# Designing a minibinder against a tetratricopeptide repeat protein

The site on this target, a tetratricopeptide repeat protein from Oceanospirillaceae, poses a problem of mixed chemistry. Its helices expose aliphatic and tyrosine side chains beside charged groups, so a binder has to cover a greasy surface while leaving the polar atoms with partners or with water. The starting minibinder has 65 residues and meets the site with two helices.

Target sequence: MAADNGSTRALSVYGHLLHFRGEDVQNKIQGAIYLQRAADQGDMKAQYQMGRVFEDGFEHYFQPNAEKSYHYYAAAAGQGHQLAIRRLIEANEKGELGIEVNEQEAERWSQALPDLPSAR

Starting binder: SNEEAALRATIAELLRILAALTDREEELIAEGPGENKEKLKAIEKKKDALLRKIRKLEKEVEELQ

Folding the sequences together gives this model.
Amino acid sequence: MAADNGSTRALSVYGHLLHFRGEDVQNKIQGAIYLQRAADQGDMKAQYQMGRVFEDGFEHYFQPNAEKSYHYYAAAAGQGHQLAIRRLIEANEKGELGIEVNEQEAERWSQALPDLPSAR
Amino acid sequence: SNEEAALRATIAELLRILAALTDREEELIAEGPGENKEKLKAIEKKKDALLRKIRKLEKEVEELQ
């Protein structure tokens, strides 16, 4: 609740730090809970991190879940998160995260990267 | 209580500082992390100290409830 007033951004930043640098597993789990809350409020960086949390799972609290992982990565990618975009390209090229290979979708995401020329 | 409100205000301020440090960290990485390695290390240490302080204050708020 203290992080509420700091906005979605503050919740995302604190959640990230607590998740990666917390003193023990319970603090790290709480960090991921804060990150999920920020991600659901639209924070792009928290969405990317929750994609990773659901891809790998975290302790006995977050179970691996390919569908949720893809969902969060796609939300971050839709906001321009470059690492999320690259993960979606790979997932669509290789059929990972619970989807079948989709080269057209991989190409669509490749066009969203800032270093690529417009494909039209 | 007045004490609880003061603790929550302190937590909010520390969270603002933490967010600002994180923004600065991102700027330094974008400039080229190799040239900013010592600055990035200093920021990481400050963020770790802030994390510990914020957690302590959160526990104090819980104890007042």

All structures here, and all judgments of tighter or looser binding, are computed rather than measured. Each variant is made from the working design, the best so far, and compared with it.

1. The predicted binding call for R16Q is a gain. The arginine on helix 1 has no steady partner, whereas glutamine grazes target G6, S7 and A10. Such light contact suggests that the benefit may lie in removing a long, positive side chain. Q16 enters the working design.

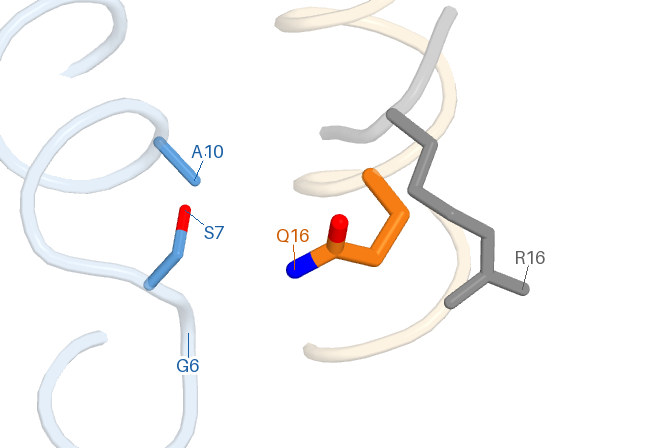
R16Q beside target G6, S7 and A10, with the old side chain gray, the new one orange and target residues blue. Dashes in these pictures mark polar contacts in a single prediction; the text goes by what most predictions agree on, which may be fewer bonds.

2. The complex bearing L15Y is predicted to be far looser than that of the working design. Leucine, on helix 1, rests against target A3 and Y14, but with tyrosine the binder cannot be placed reliably. The larger ring may not fit beside target Y14, and L15 stays.

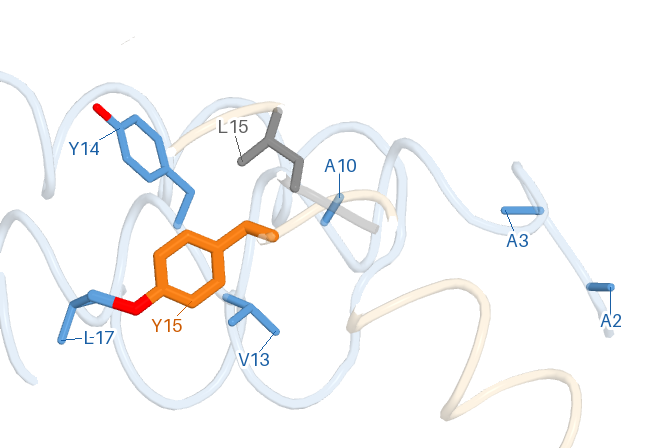
L15Y with target A3, A10, V13, Y14 and L17.

3. If the binder undergoes L15I, its complex is expected to form much less readily. Isoleucine still meets target Y14, but touches A10 in place of A3. Since the two side chains are isomers, shape is the likely issue: branching next to the backbone may spoil the fit. Leucine is kept.

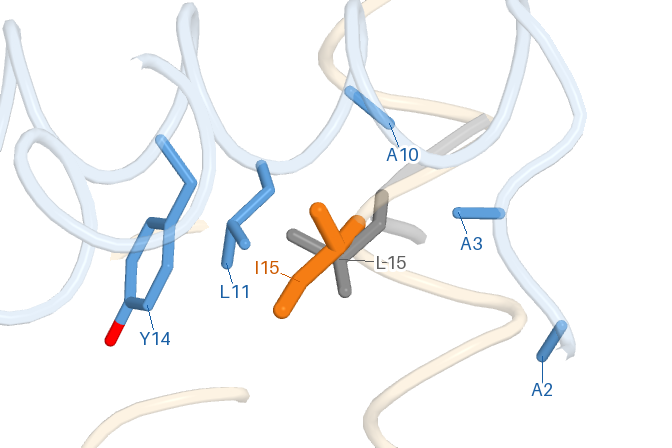
L15I with target A3, A10, L11 and Y14.

4. L51M is predicted to be a major setback. This helix 2 leucine nestles among target Y14, L17, L18 and R21, while the methionine variant has no dependable binding arrangement. Its flexible chain may pack less neatly, though there are no reliable new contacts to test that idea. The mutation is dropped.

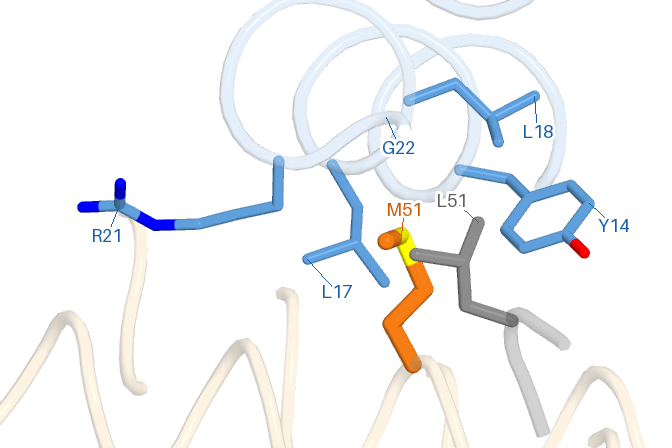
L51M among target Y14, L17, L18, R21 and G22.

5. The binder with L15V is a weaker predicted hit than the working design. Like isoleucine, valine keeps target Y14 and trades A3 for A10, again suggesting that a beta-branched side chain suits this spot poorly. The contacts do not explain why valine costs less. L15 remains.

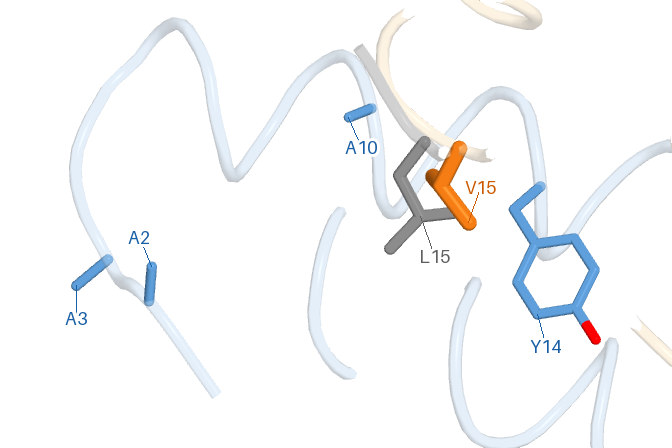
L15V beside target A2, A3, A10 and Y14.

6. Introducing L51V raises the binder's predicted affinity. Valine holds on to target Y14 and L17 while giving up leucine's contacts with L18 and R21. A compact side chain may let the helix settle more comfortably against the target, even though it reaches less of the surface. V51 joins Q16 in the working design.

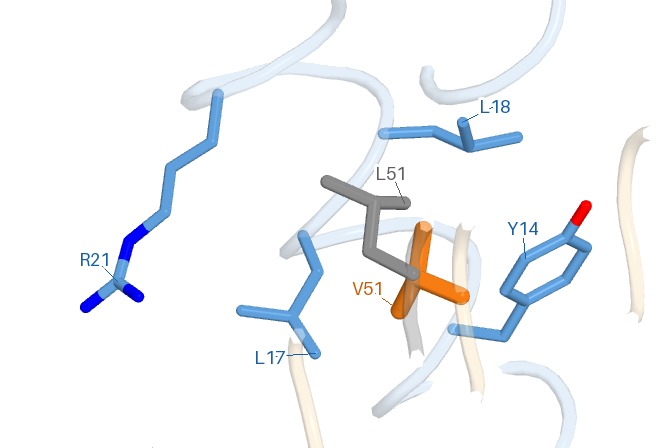
L51V against target Y14, L17, L18 and R21.

7. The computed binding call for L15R is a large loss. Leucine lies against target Y14, and the arginine variant finds no convincing placement. Presumably the long, charged side chain is difficult to accommodate and costly to strip of water here. The working design keeps leucine.

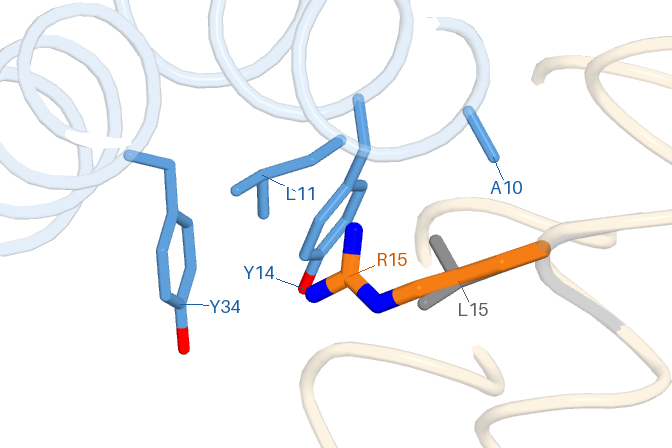
L15R laid onto the earlier design's pose, with target A10, L11, Y14 and Y34.

8. With E58D, the modelled complex is likely far looser. The helix 2 glutamate hydrogen-bonds to target Y14 and Y34 and lies against both, whereas aspartate leaves the binding geometry uncertain. The charge is unchanged, so I suspect that the extra methylene is needed to reach the tyrosines. E58 is retained.

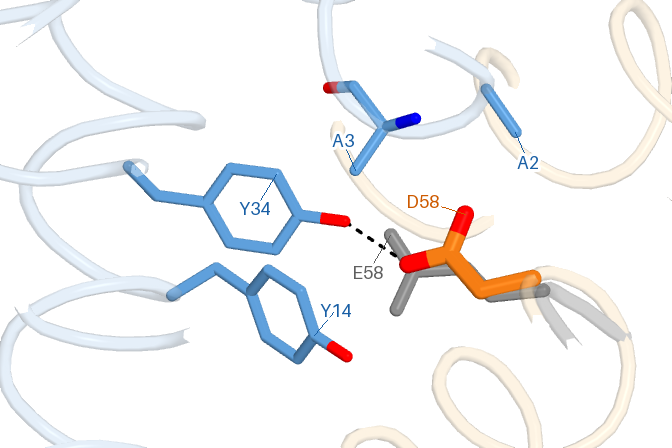
E58D with target A2, A3, Y14 and Y34.

9. If the binder undergoes K45R, its complex is expected to form about as readily. Neither side chain at this helix 2 position steadily engages the target, and the charge is conserved. Binder V51 picks up contact with target L18 without evident benefit, and the mutation is not carried forward.

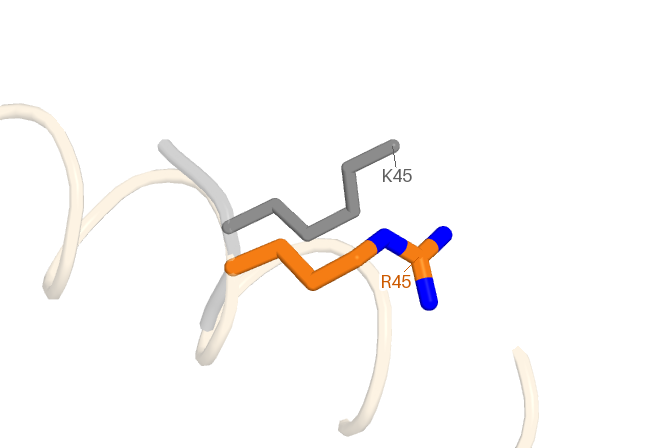
K45R on the binder, with no target residue near enough to draw.

10. The combination A19D, E44D, I54L and R55Y is predicted to be a severe setback. The binder docks differently. Its residue 19 leaves target A10 to contact V13 and form salt bridges with target R9 and K45, while binder D44 preserves the bridge to target R21. Binder I54's packing against target Y14 gives way to a graze of L17. Binder R55's hydrogen bonds to target Y14 and N27 disappear, with tyrosine only brushing R21 and G22. The losses around target Y14 may outweigh the new bridges, but no single mutation can be blamed. None is kept.

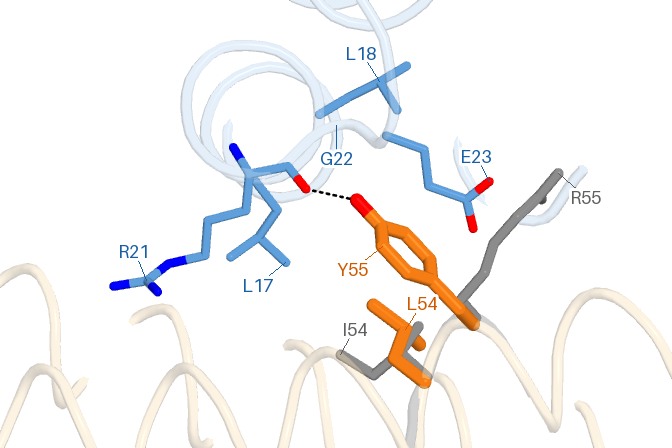
R55Y and I54L near target L17, L18, R21, G22 and E23, with the old binder laid onto the new pose.

11. The binder with A6R, D23S, E44R and K47Q is a stronger predicted hit. Binder position 6 makes no steady contact either way, and S23 gives up a salt bridge to target R9. Binder R44 replaces the bridge to target R21 with a backbone hydrogen bond, despite bringing like charges together. Where binder K47 only skimmed target L17, glutamine rests against it and hydrogen-bonds to R21. Binder R52 also gains contact with target E23. The new arrangement around R21 plausibly pays for the lost bridges, although individual contributions cannot be separated. All four mutations enter the working design.

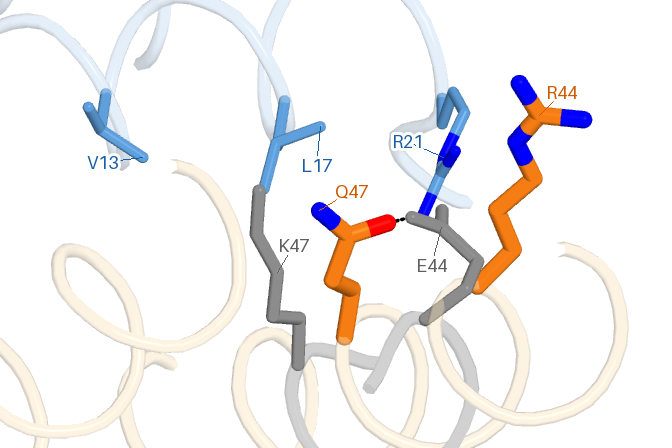
K47Q and E44R with target V13, L17 and R21.

12. Introducing V51R leaves predicted affinity about the same. Valine now contacts target Y14, L17 and L18. Arginine loses Y14, keeps the leucines, runs alongside target R21 to hydrogen-bond with its backbone, and forms a salt bridge with E23, as does binder R52. Its hydrocarbon stem apparently supplies packing while its charge reaches the polar rim, offsetting the lost contact. V51 stays.

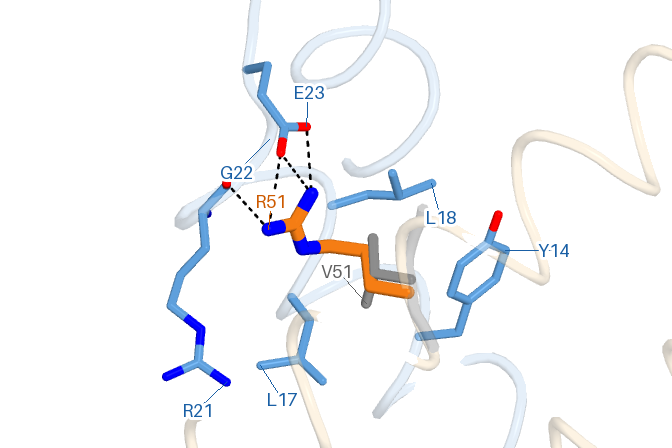
V51R among target Y14, L17, L18, R21 and E23.

13. The predicted binding call for V51P is a heavy loss. Proline retains target Y14 but loses L17 and L18. The hydrogen bonds from binder Q47 to target R21 and from binder R55 to target Y14 also vanish. Proline lacks a backbone amide hydrogen, and losses a turn away on either side suggest a disturbed helix. It is not adopted.

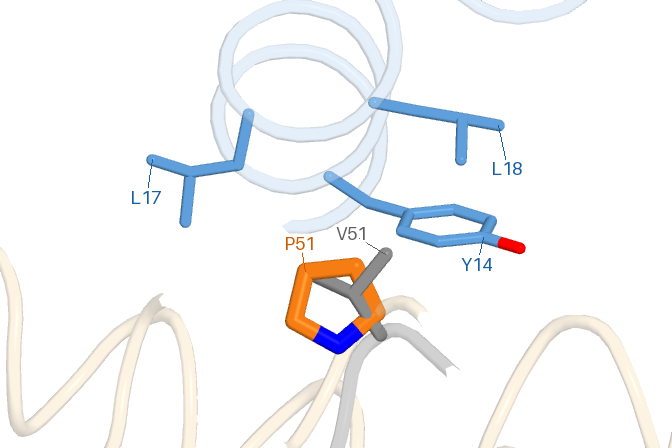
V51P beside target Y14, L17 and L18.

14. The complex bearing L18V, V51H, R52E and I54F is predicted to be far looser. Binder residues 18 and 51 both lose target Y14, with histidine reaching instead to G22 and the backbone of R21. Binder E52 loses contact with target E23, perhaps through repulsion, while F54 keeps target Y14 and adds L17. The whole binder shifts: its L15 and A19 move onto target V13, its T22 moves to target H16, and its E26 loses the bridge to target R9. The cause cannot be assigned to one mutation, and all are dropped.

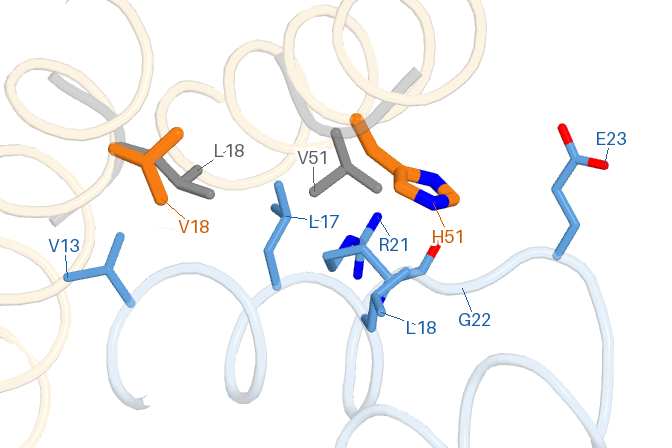
V51H and L18V near target V13, L17, L18, R21 and G22, with the old binder laid onto the new pose.

15. With Q16M, the complex is expected to form about as readily as before. Methionine brushes target G6 and A10, missing S7. Elsewhere binder R52 gains a salt bridge to target E23, and binder E26 loses its bridge to target R9. The glutamine amide thus seems dispensable, consistent with the earlier gain coming from removing arginine. Q16 remains.

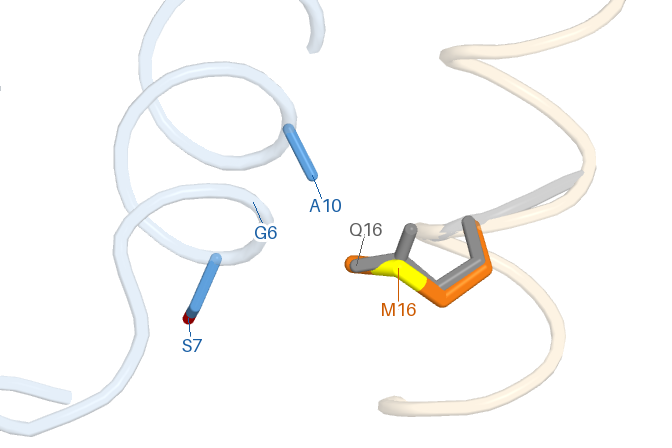
Q16M beside target G6, S7 and A10.

16. V51D is predicted to be a large setback. Valine's seat on target Y14, L17 and L18 gives way to a complex with no trustworthy geometry. Unlike arginine, aspartate is probably too short to carry its charge clear of the hydrophobic patch, and it has the wrong sign for target E23. Valine is kept.

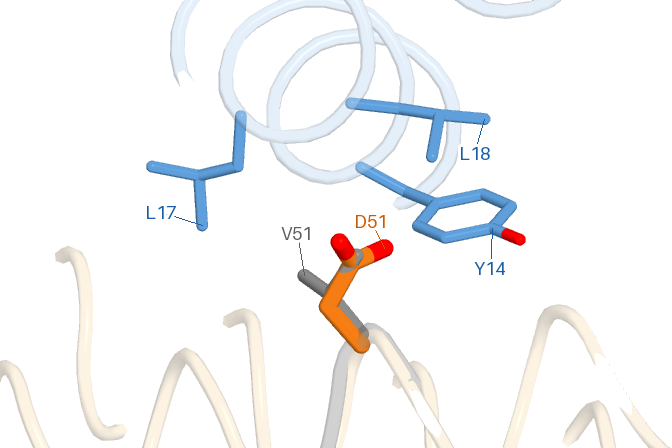
V51D laid onto the earlier design's pose, with target Y14, L17 and L18.

17. The binder with L15F, L18I, A19F and K59T is a much weaker predicted hit. Binder F15 still meets target Y14, and F19 spreads from target A10 onto R9 and V13. However, binder I18 loses target Y14 and only skims V13 and L17, while T59 loses a faint contact with target N27. Binder S23 and R52 gain polar interactions, but E26 loses its bridge to target R9, R55 its bond to target Y14, and E58 its packing on target Y34. Added bulk may unsettle the central packing, though no mutation is isolated. None is retained.

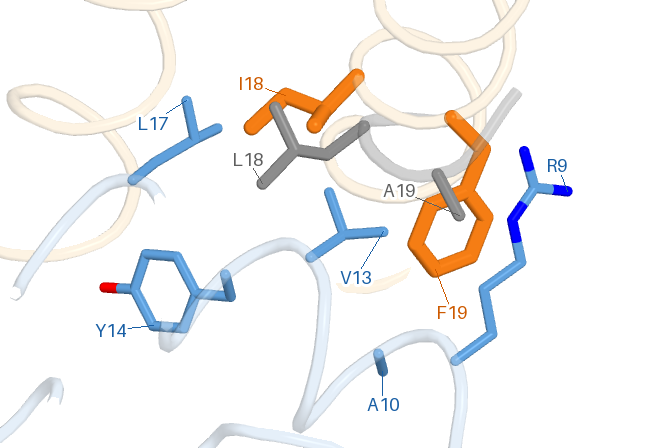
A19F and L18I with target R9, A10, V13, Y14 and L17.

18. Introducing Q47F sharply lowers predicted affinity. Phenylalanine still lies against target L17 but cannot make glutamine's hydrogen bond to R21. Binder R44 is no longer close to the like charge of target R21, yet that does not rescue the variant. This suggests that the hydrogen bond matters, although the ring's bulk may also contribute. Q47 stays.

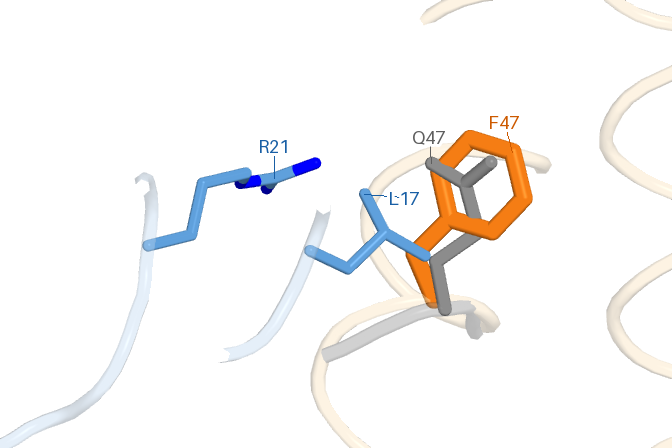
Q47F beside target L17 and R21.

The best design overall is variant 11, which carries A6R, R16Q, D23S, E44R, K47Q and L51V. It is predicted to bind far better than the starting binder, and its interface is modelled with confidence.

Final binder: SNEEARLRATIAELLQILAALTSREEELIAEGPGENKEKLKAIRKKQDALVRKIRKLEKEVEELQ

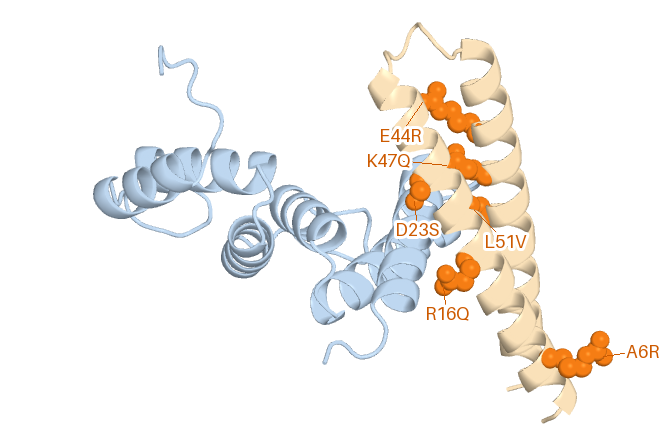
The whole final complex, with the target pale blue, the binder pale orange and the side chains that differ from the start as orange spheres.

The predictions favor closely fitted aliphatic side chains over target V13, Y14, L17 and L18. Binder L15, L18, V51 and I54 form this core, with A19 and T22 alongside. Position 15 prefers leucine to every replacement tried. Position 51 does well with compact valine, or comparably with arginine, which can reach target E23, whereas leucine does less well and methionine, proline and aspartate fare badly.

Around that core, they favor polar groups with suitable reach: binder E58 for target Y14 and Y34, binder Q47 for target R21, and a neutral glutamine or methionine at binder position 16. The final model also pairs binder R55 with target Y14 and N27, binder D48 with target R21, and binder E26 with target R9 and K45, though none of these is tested alone. The changes to avoid are a shorter acid at 58, phenylalanine at 47, and combinations that give up packing on target Y14 in exchange for contacts at the rim.